# Fitting a nanobody to a helical face of a nucleoside 2-deoxyribosyltransferase

How does a binder cover a surface where oily and charged side chains lie next to each other? Nonpolar groups gain from being shielded from water, while charges are costly to bury without a partner. A helical site on the nucleoside 2-deoxyribosyltransferase from Megasphaera posed this problem, with leucines and aromatic rings beside glutamate, lysine and arginine.

Every structure and outcome here came from a model's prediction, and none from an experiment.

The target sequence was: MHHYLVYVSHKYGGRDYNVEKARKICCDLAEQLPEVLFIPALSVTCRRYSRRHYADDLSLLLELESRCDVVYMTEDWESSLGCQTEYEFAKRNGIPVAESYPELLAILNSLDREELK

The starting nanobody was: QVQLVESGGGLVQAGGSLRLSCAASGFTFSSYTMAWFRRAPGKEREFVAAILSSSDRAYYTDSVKGRFTISRDHAKNTVSLQMNSLRPEDTAVYYCARGSDYPLFFLTEGYAYWGQGTRVTVSA

This is the structural model for those sequences.
Amino acid sequence: MHHYLVYVSHKYGGRDYNVEKARKICCDLAEQLPEVLFIPALSVTCRRYSRRHYADDLSLLLELESRCDVVYMTEDWESSLGCQTEYEFAKRNGIPVAESYPELLAILNSLDREELK
Amino acid sequence: QVQLVESGGGLVQAGGSLRLSCAASGFTFSSYTMAWFRRAPGKEREFVAAILSSSDRAYYTDSVKGRFTISRDHAKNTVSLQMNSLRPEDTAVYYCARGSDYPLFFLTEGYAYWGQGTRVTVSA
């Protein structure tokens, strides 16, 4: 049995409600795809948001992203430089990127087909 | 040795335009992300625009989207910033930077090499 790791990229903007939105998105996705681990990136690092730690925290999150099977971009990700960074990182490193739920399903189905060999 | 030399700064009235240029030498130009940052009096350096290695895809801070355009010329090893519809709040020293790690393209921590800066003053 193979379990996929999906990095969920969501804008933050220094707003706690974005952290909660990202967590809810992951919870909703997990109800639909219970064998997939959805990772709400905004909830992973434990330090309070600060400009001083932001570069280090983003670097740690990119390390996590590099170990995921898929990157899922949430709505309005194009307005966030952090999300844009995660997108560019995925593209450069050949990590499949989904920008919608149907696209996520298509990618996961493609990965399942490859694993059957 | 890596060298970045900015030019094109000056005094301009609000609504006007300037084109900044950064001549780069001492490295394989196409392999690196290049960016413009700026520092207004009393403030920290802030991200303006970046143009990513290989793809030449560009990203901008919100306050300059639609007004500024970053571009690079691989043959001349130059990065340019076309600044249109200038506002007094664009007044700053503008710095060219070369990134060694393109994932952090909007943070000063992603850039190890910096030019000396060129001053832009936008009068009301």

Numbering ran sequentially along each chain, without an antibody scheme. In the starting model, the binder's CDR3 loop laid P103, L104, F105, F106 and L107 across a largely nonpolar patch that included target Y54, L58, L62, L81 and F89. From CDR2, L52, R57 and Y59 gathered around target E88. This design was the first running best, and each variant was made from, and compared with, the running best of the moment.

## CDR3 and its CDR2 neighbors

The first variant was D101Y+P103V+G110V, all in CDR3. P103 had rested against target L62 and F89, while D101 and G110 had no steady partners. Predicted binding was reduced. The variant could not be placed reliably on the target, so there were no new contacts to explain the loss, and this comparison alone could not separate the three substitutions.

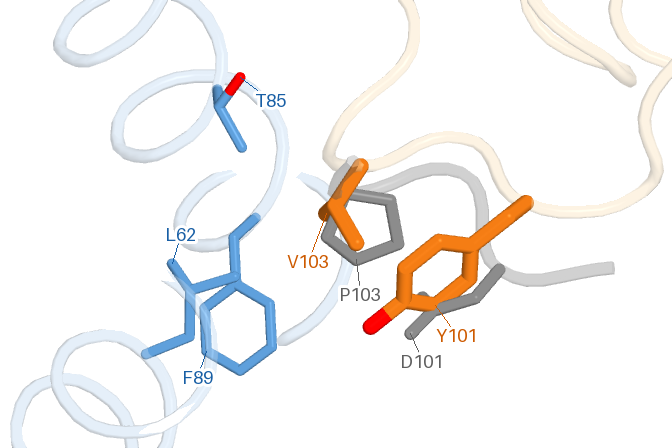
Binder P103V and D101Y near target L62, T85 and F89, with old side chains in gray, new ones in orange and target residues in blue. Only one of the repeated predictions is pictured each time, with dashes for its possible hydrogen bonds; only those that persist from model to model count as bonds in the text.

Y59N+L104I+F105Y involved both loops. Binder Y59 had lain against target Q84 and E88, hydrogen bonding to the glutamate; L104 had touched target L58, and F105 had covered target L81, Q84 and T85. Predicted affinity was lower, and the binding geometry was uncertain. Asparagine may have been too short to do the tyrosine's job, though either CDR3 change could also have disturbed the fit.

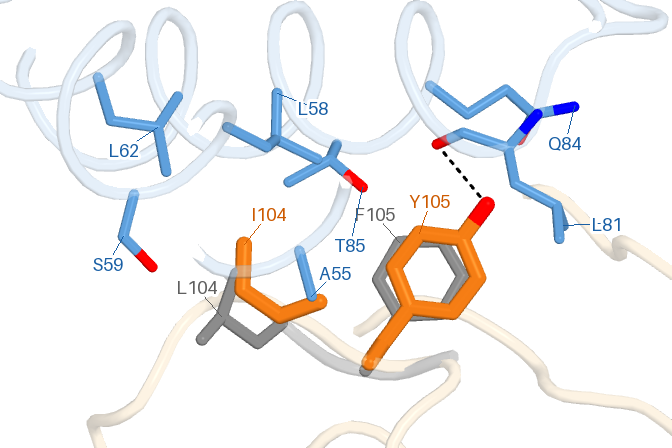
Binder F105Y and L104I beside target L58, L62, L81, Q84 and T85.

In Y102S+P103T+L107I, the tyrosine had made no lasting contact, the proline had met target L62 and F89, and the leucine had leaned on target Y54 and A55. This variant was predicted to bind more weakly. No dependable arrangement emerged. Threonine and isoleucine both branch close to the backbone, but whether that mattered here remained unknown.

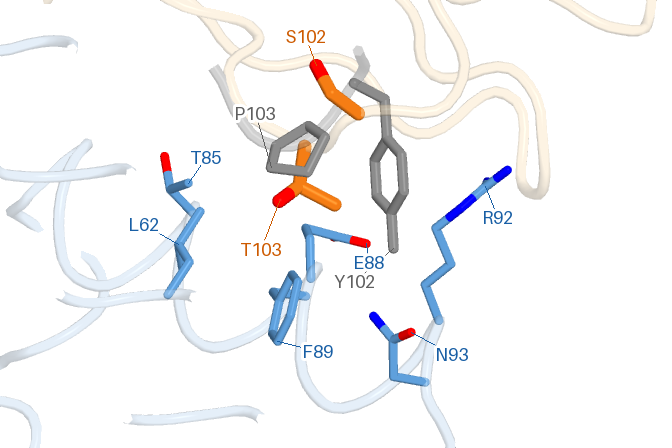
Binder P103T and Y102S with target L62, T85, E88, F89 and R92.

R57H+Y59T+F105Y replaced the binder's salt bridge and hydrogen bond partners for target E88, along with the ring on target L81, Q84 and T85. Predicted binding was greatly reduced, with no trustworthy placement. Histidine is shorter than arginine and mostly neutral, and threonine lacks tyrosine's reach, so the glutamate plausibly lost much of its support.

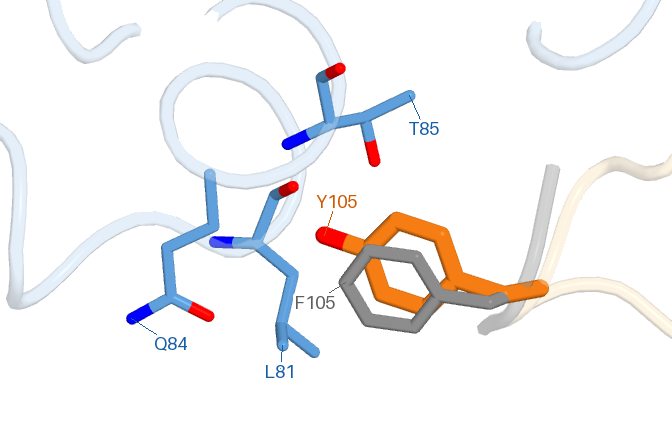
Binder F105Y near target L81, Q84 and T85, with the variant laid onto the earlier design's pose.

## The nonpolar patch around target L58 and L81

D101Y+L104F put aromatic rings in place of an aspartate with no steady contact and the leucine that sat on target L58. Predicted affinity was much lower. The model left the complex unresolved, so crowding by the larger side chains was only a possibility.

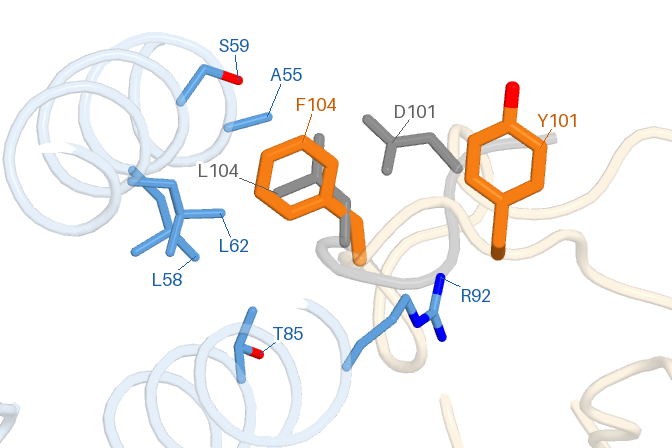
Binder L104F and D101Y among target A55, L58, S59, L62 and R92.

P103V+L104F changed adjacent residues, the proline at target L62 and F89 and the leucine at target L58. The pair was predicted to bind far more weakly, and its position on the target was unclear. Two large losses now shared L104F, which cast suspicion on the rigid ring without isolating it.

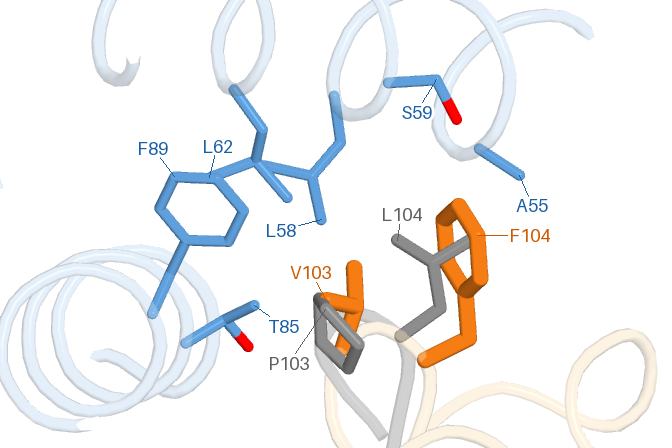
Binder L104F and P103V facing target L58, L62, T85 and F89.

F105E+T108A exchanged the ring on target L81, Q84 and T85 for an acid, and trimmed a threonine that only grazed target R51. Predicted binding fell sharply. There was no reliable structure to inspect, but a carboxylate gives up its water reluctantly and would probably have been a poor cover for a leucine.

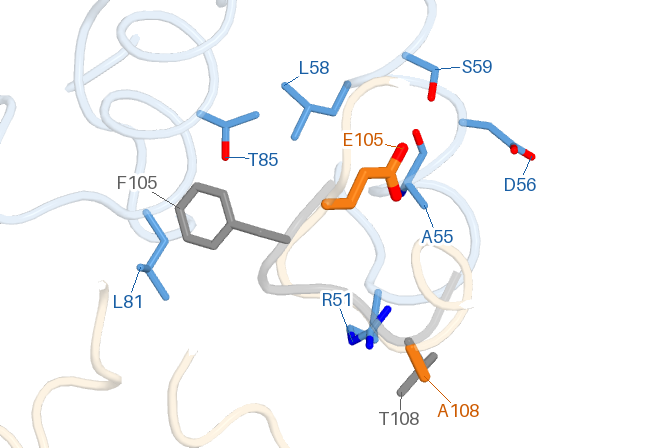
Binder F105E and T108A, overlaid on the earlier design's pose, with target R51, A55, L58, L81 and T85.

Y102F+F105Y+F106Y removed one hydroxyl and added two. Binder Y102 had lacked a steady partner, F105 had met target L81, Q84 and T85, and F106 had nestled among target Y54, L58, L81 and G82. The result was a much lower predicted affinity and no well-defined complex. Small as they are, the added hydroxyls may have faced surroundings with little room or no hydrogen bond partner.

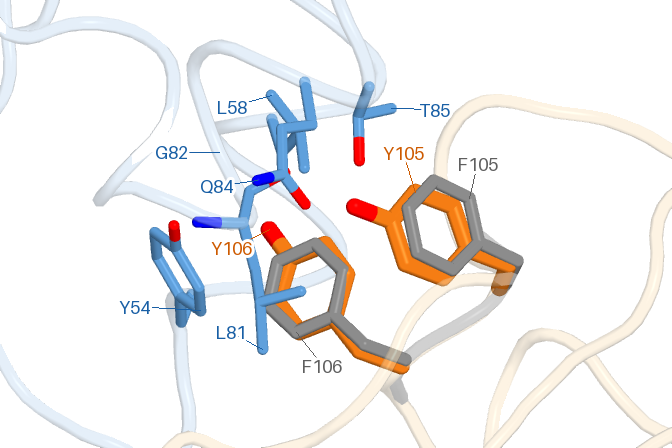
Binder F106Y and F105Y, superimposed on the earlier design's pose, beside target Y54, L58, L81, G82, Q84 and T85.

R57I+F105D replaced the arginine paired with target E88 and the phenylalanine over target L81, Q84 and T85. Predicted binding was strongly reduced, and the model settled on no convincing orientation. Losing a salt bridge and bringing a charge to the nonpolar patch could each have contributed.

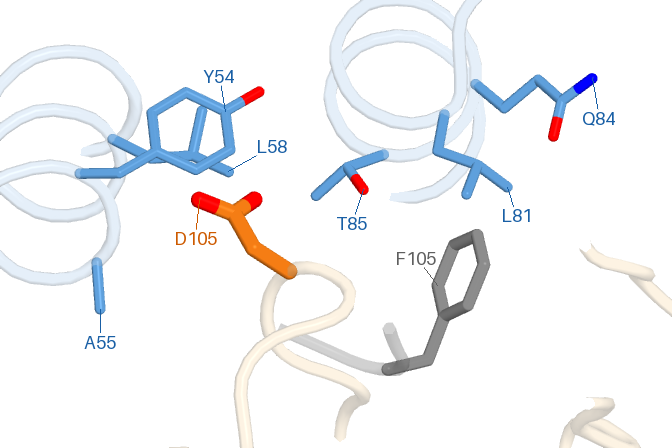
Binder F105D, set onto the earlier design's pose, near target L58, L81, Q84 and T85.

Y102E+F106Y altered the tyrosine with no regular contact and the ring among target Y54, L58, L81 and G82. It was expected to bind more weakly, and its contacts could not be read with confidence. The loss was consistent with an unwelcome hydroxyl at binder position 106, although the new acid might also have played a part.

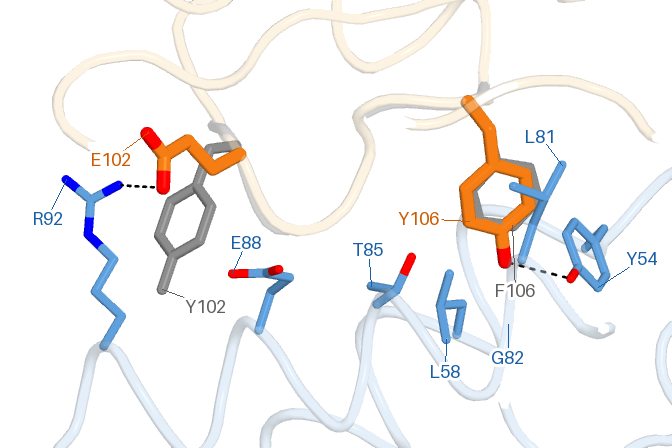
Binder F106Y and Y102E with target Y54, L58, L81, E88 and R92.

Y102L+L107F+T108L made CDR3 oilier. Of the old residues, L107 had pressed on target Y54 and A55, T108 had brushed target R51, and Y102 had held no stable contact. Predicted affinity dropped a long way, with the docking left in doubt. Extra nonpolar surface apparently did not suffice, perhaps because its shape did not match the helix.

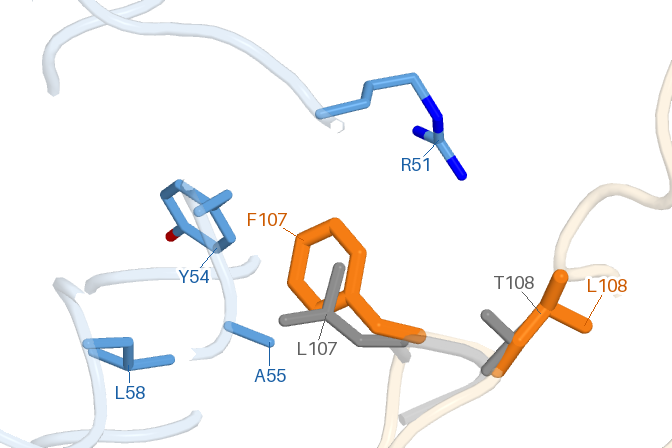
Binder L107F and T108L next to target R51, Y54, A55 and L58.

## CDR3 along the helix from target Q84 to R92

P103V+G110V, still made from the starting design, replaced the proline on target L62 and F89 and a glycine with no steady contact. Predicted binding was improved, and this variant became the running best.

Binder V103 now lay against target T85, E88 and F89, while V110 found no lasting partner. Elsewhere, binder R57 reached target K91, and in the framework Y60 made a backbone hydrogen bond to target Q84 and D62 touched target S79. In exchange, binder F105 left target T85, and F106 left target Y54 and G82. Replacing a constrained proline and a flexible glycine may have let the nanobody reseat, though neither substitution could be credited alone. The first variant had differed from this one only by D101Y, so that substitution was unfavorable in this setting.

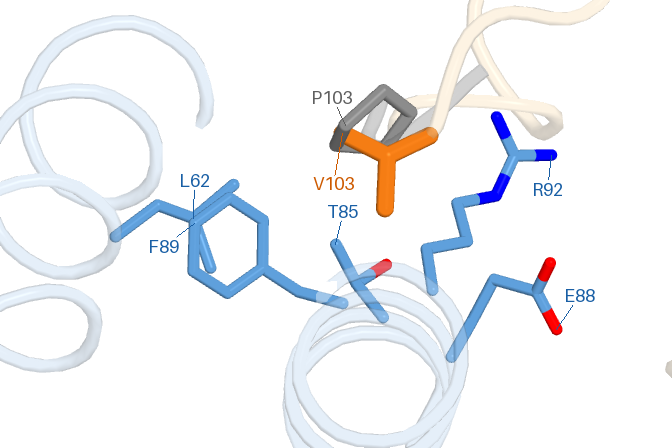
Binder P103V with target L62, T85, E88, F89 and R92.

With both valines carried forward, D101Y+L104F was tried on the new background. Here binder D101 had formed a salt bridge and a backbone hydrogen bond with target R92, and L104 still touched target L58. The variant was predicted to bind much more weakly and could not be positioned with any certainty. Giving up the charge pair may have hurt, but the same substitutions had also fared badly before that pair existed.

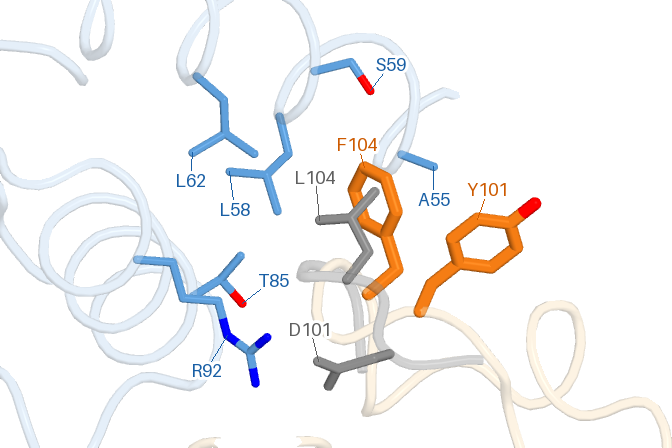
Binder L104F and D101Y near target A55, L58, L62, T85 and R92.

Y102F+F106Y took a hydroxyl from the ring that skimmed target S59 and R92 and added one to the ring on target L58 and L81. A large reduction in predicted binding followed, without a credible bound structure. Every variant containing F106Y had lost ground, suggesting that these target leucines preferred a plain phenyl ring, although the substitution never appeared alone.

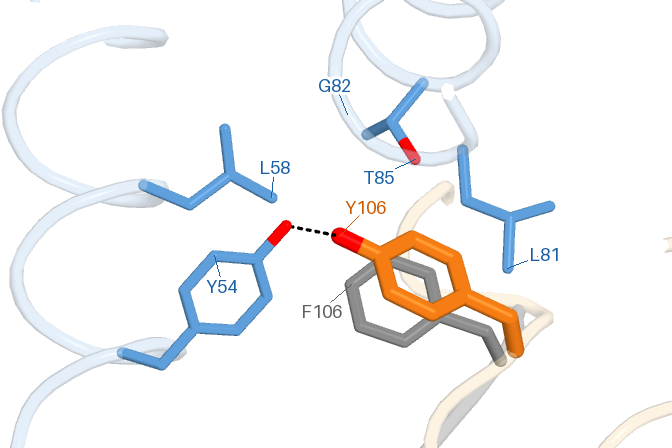
Binder F106Y among target Y54, L58, L81, G82 and T85.

Y102S+F105W shrank the residue lightly touching target S59 and R92 and enlarged the one resting on target L81 and Q84. Predicted affinity was lower. Binder S102 only brushed target R92, and W105 lay on target Q84, T85 and E88 but no longer on L81. Binder V103 gained a backbone hydrogen bond to target T85 and traded its contact with target E88 for R92. The larger ring may have forfeited useful nonpolar burial for a more polar resting place.

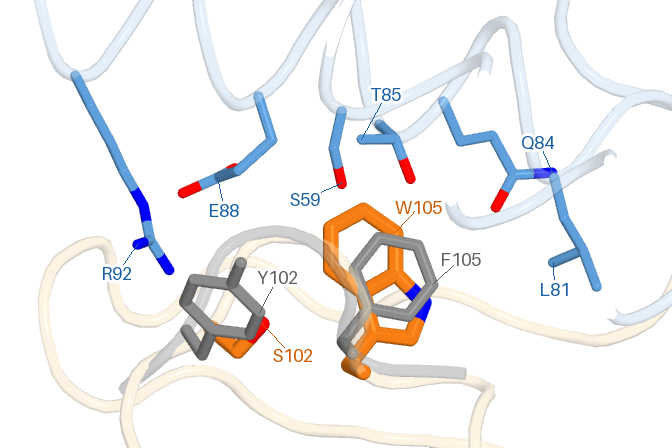
Binder F105W and Y102S beside target S59, L81, Q84, T85, E88 and R92.

D101Y+Y102S+A112D replaced the aspartate bonded to target R92, the tyrosine grazing target S59 and R92, and a CDR3 alanine with no steady contact. This variant was predicted to bind far more tightly, and all three substitutions entered the running best.

Binder Y101 hydrogen bonded to target E88 and lay against both E88 and R92, while V103 gained a backbone hydrogen bond to target T85. Neither S102 nor D112 held a lasting contact. Tyrosine can suit such a spot, since its ring covers the carbon stems of charged side chains while its hydroxyl bonds to a carboxylate. Yet the first variant had carried Y101 and both valines, and had lower predicted affinity than the start. The difference was Y102S+A112D. Perhaps a smaller neighbor or a relocated negative charge helped the loop present the tyrosine, but the contacts did not settle this.

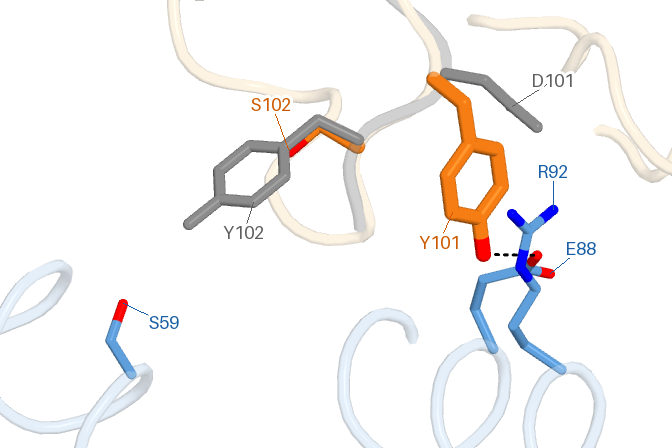
Binder D101Y and Y102S with target S59, E88 and R92.

## CDR2 and the contact at target L58

L52H+L104T put polar residues in place of two binder leucines, one in CDR2 against target E88 and the other in CDR3 against target L58. Predicted affinity was far lower, and no secure binding mode was found. Both leucines had probably supplied close nonpolar packing, and the loss could have come from either.

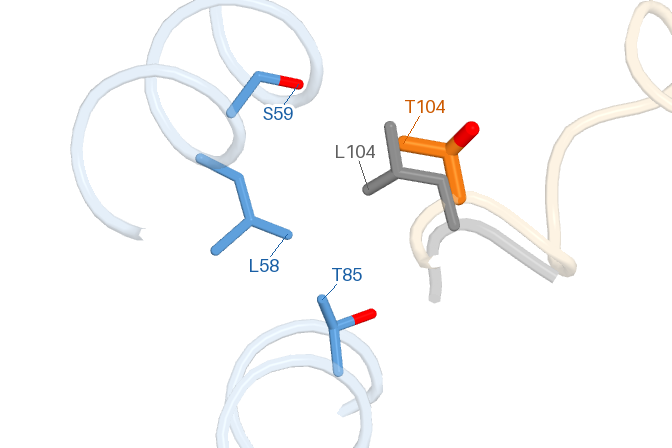
Binder L104T, laid onto the earlier design's pose, near target L58, S59 and T85.

R57G+L104F removed the side chain that paired with target E88 and lay along target K91, and enlarged the leucine on target L58. Predicted binding was reduced. Binder G57 had no steady contact, and F104 spread across target A55, L58, S59 and L62, while binder F106 lost its hold on target L58. A phenylalanine could therefore fit at position 104, but possibly at its neighbor's expense, and the missing salt bridge could equally have explained the result.

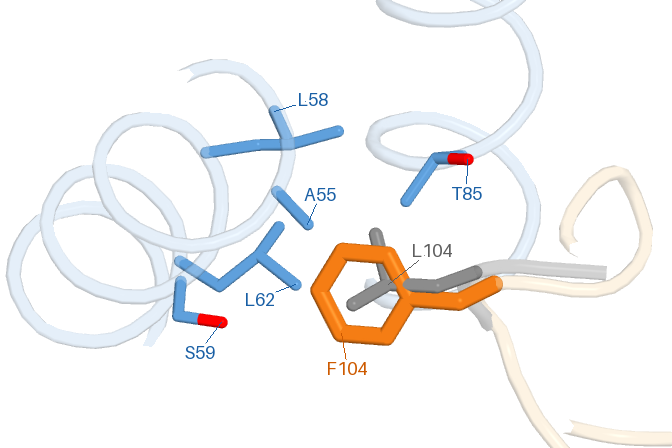
Binder L104F against target A55, L58, S59, L62 and T85.

## The whole interface

The best design overall was D101Y+Y102S+P103V+G110V+A112D, with a confidently modelled interface and a much higher predicted affinity than the start.

Its sequence was: QVQLVESGGGLVQAGGSLRLSCAASGFTFSSYTMAWFRRAPGKEREFVAAILSSSDRAYYTDSVKGRFTISRDHAKNTVSLQMNSLRPEDTAVYYCARGSYSVLFFLTEVYDYWGQGTRVTVSA

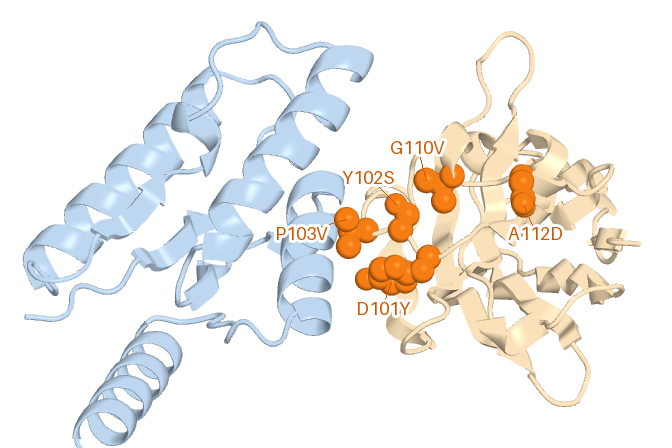
The whole final complex, with the target in pale blue, the binder in pale orange and side chains that differ from the start as orange spheres.

What did this target want from a binder? The predictions favored a nonpolar CDR3 core of particular shape, with L104 on target L58, F106 on target L58 and L81, and F105 on target Q84, supported by framework F47 on target L81. Variants that brought acids, hydroxyls or larger rings to binder positions 104 to 106 all had lower predicted affinity, though each carried more than one substitution.

Around target E88, the predictions favored long side chains that combined packing with polar bonds: binder R57 for the salt bridge, Y59 and Y101 for hydrogen bonds, and nonpolar L52 alongside. Compact V103 fitted against target T85, E88 and F89, while framework Y60, D62 and K65 extended the interface to target Q84, S79 and E78, respectively.

These preferences came in combinations, since V103 was favored together with V110, and Y101 only in the company of S102 and D112. On the whole, the predictions favored keeping those sets intact, leaving the CDR2 partners of target E88 at full length, and avoiding added polarity or bulk over the target's leucines.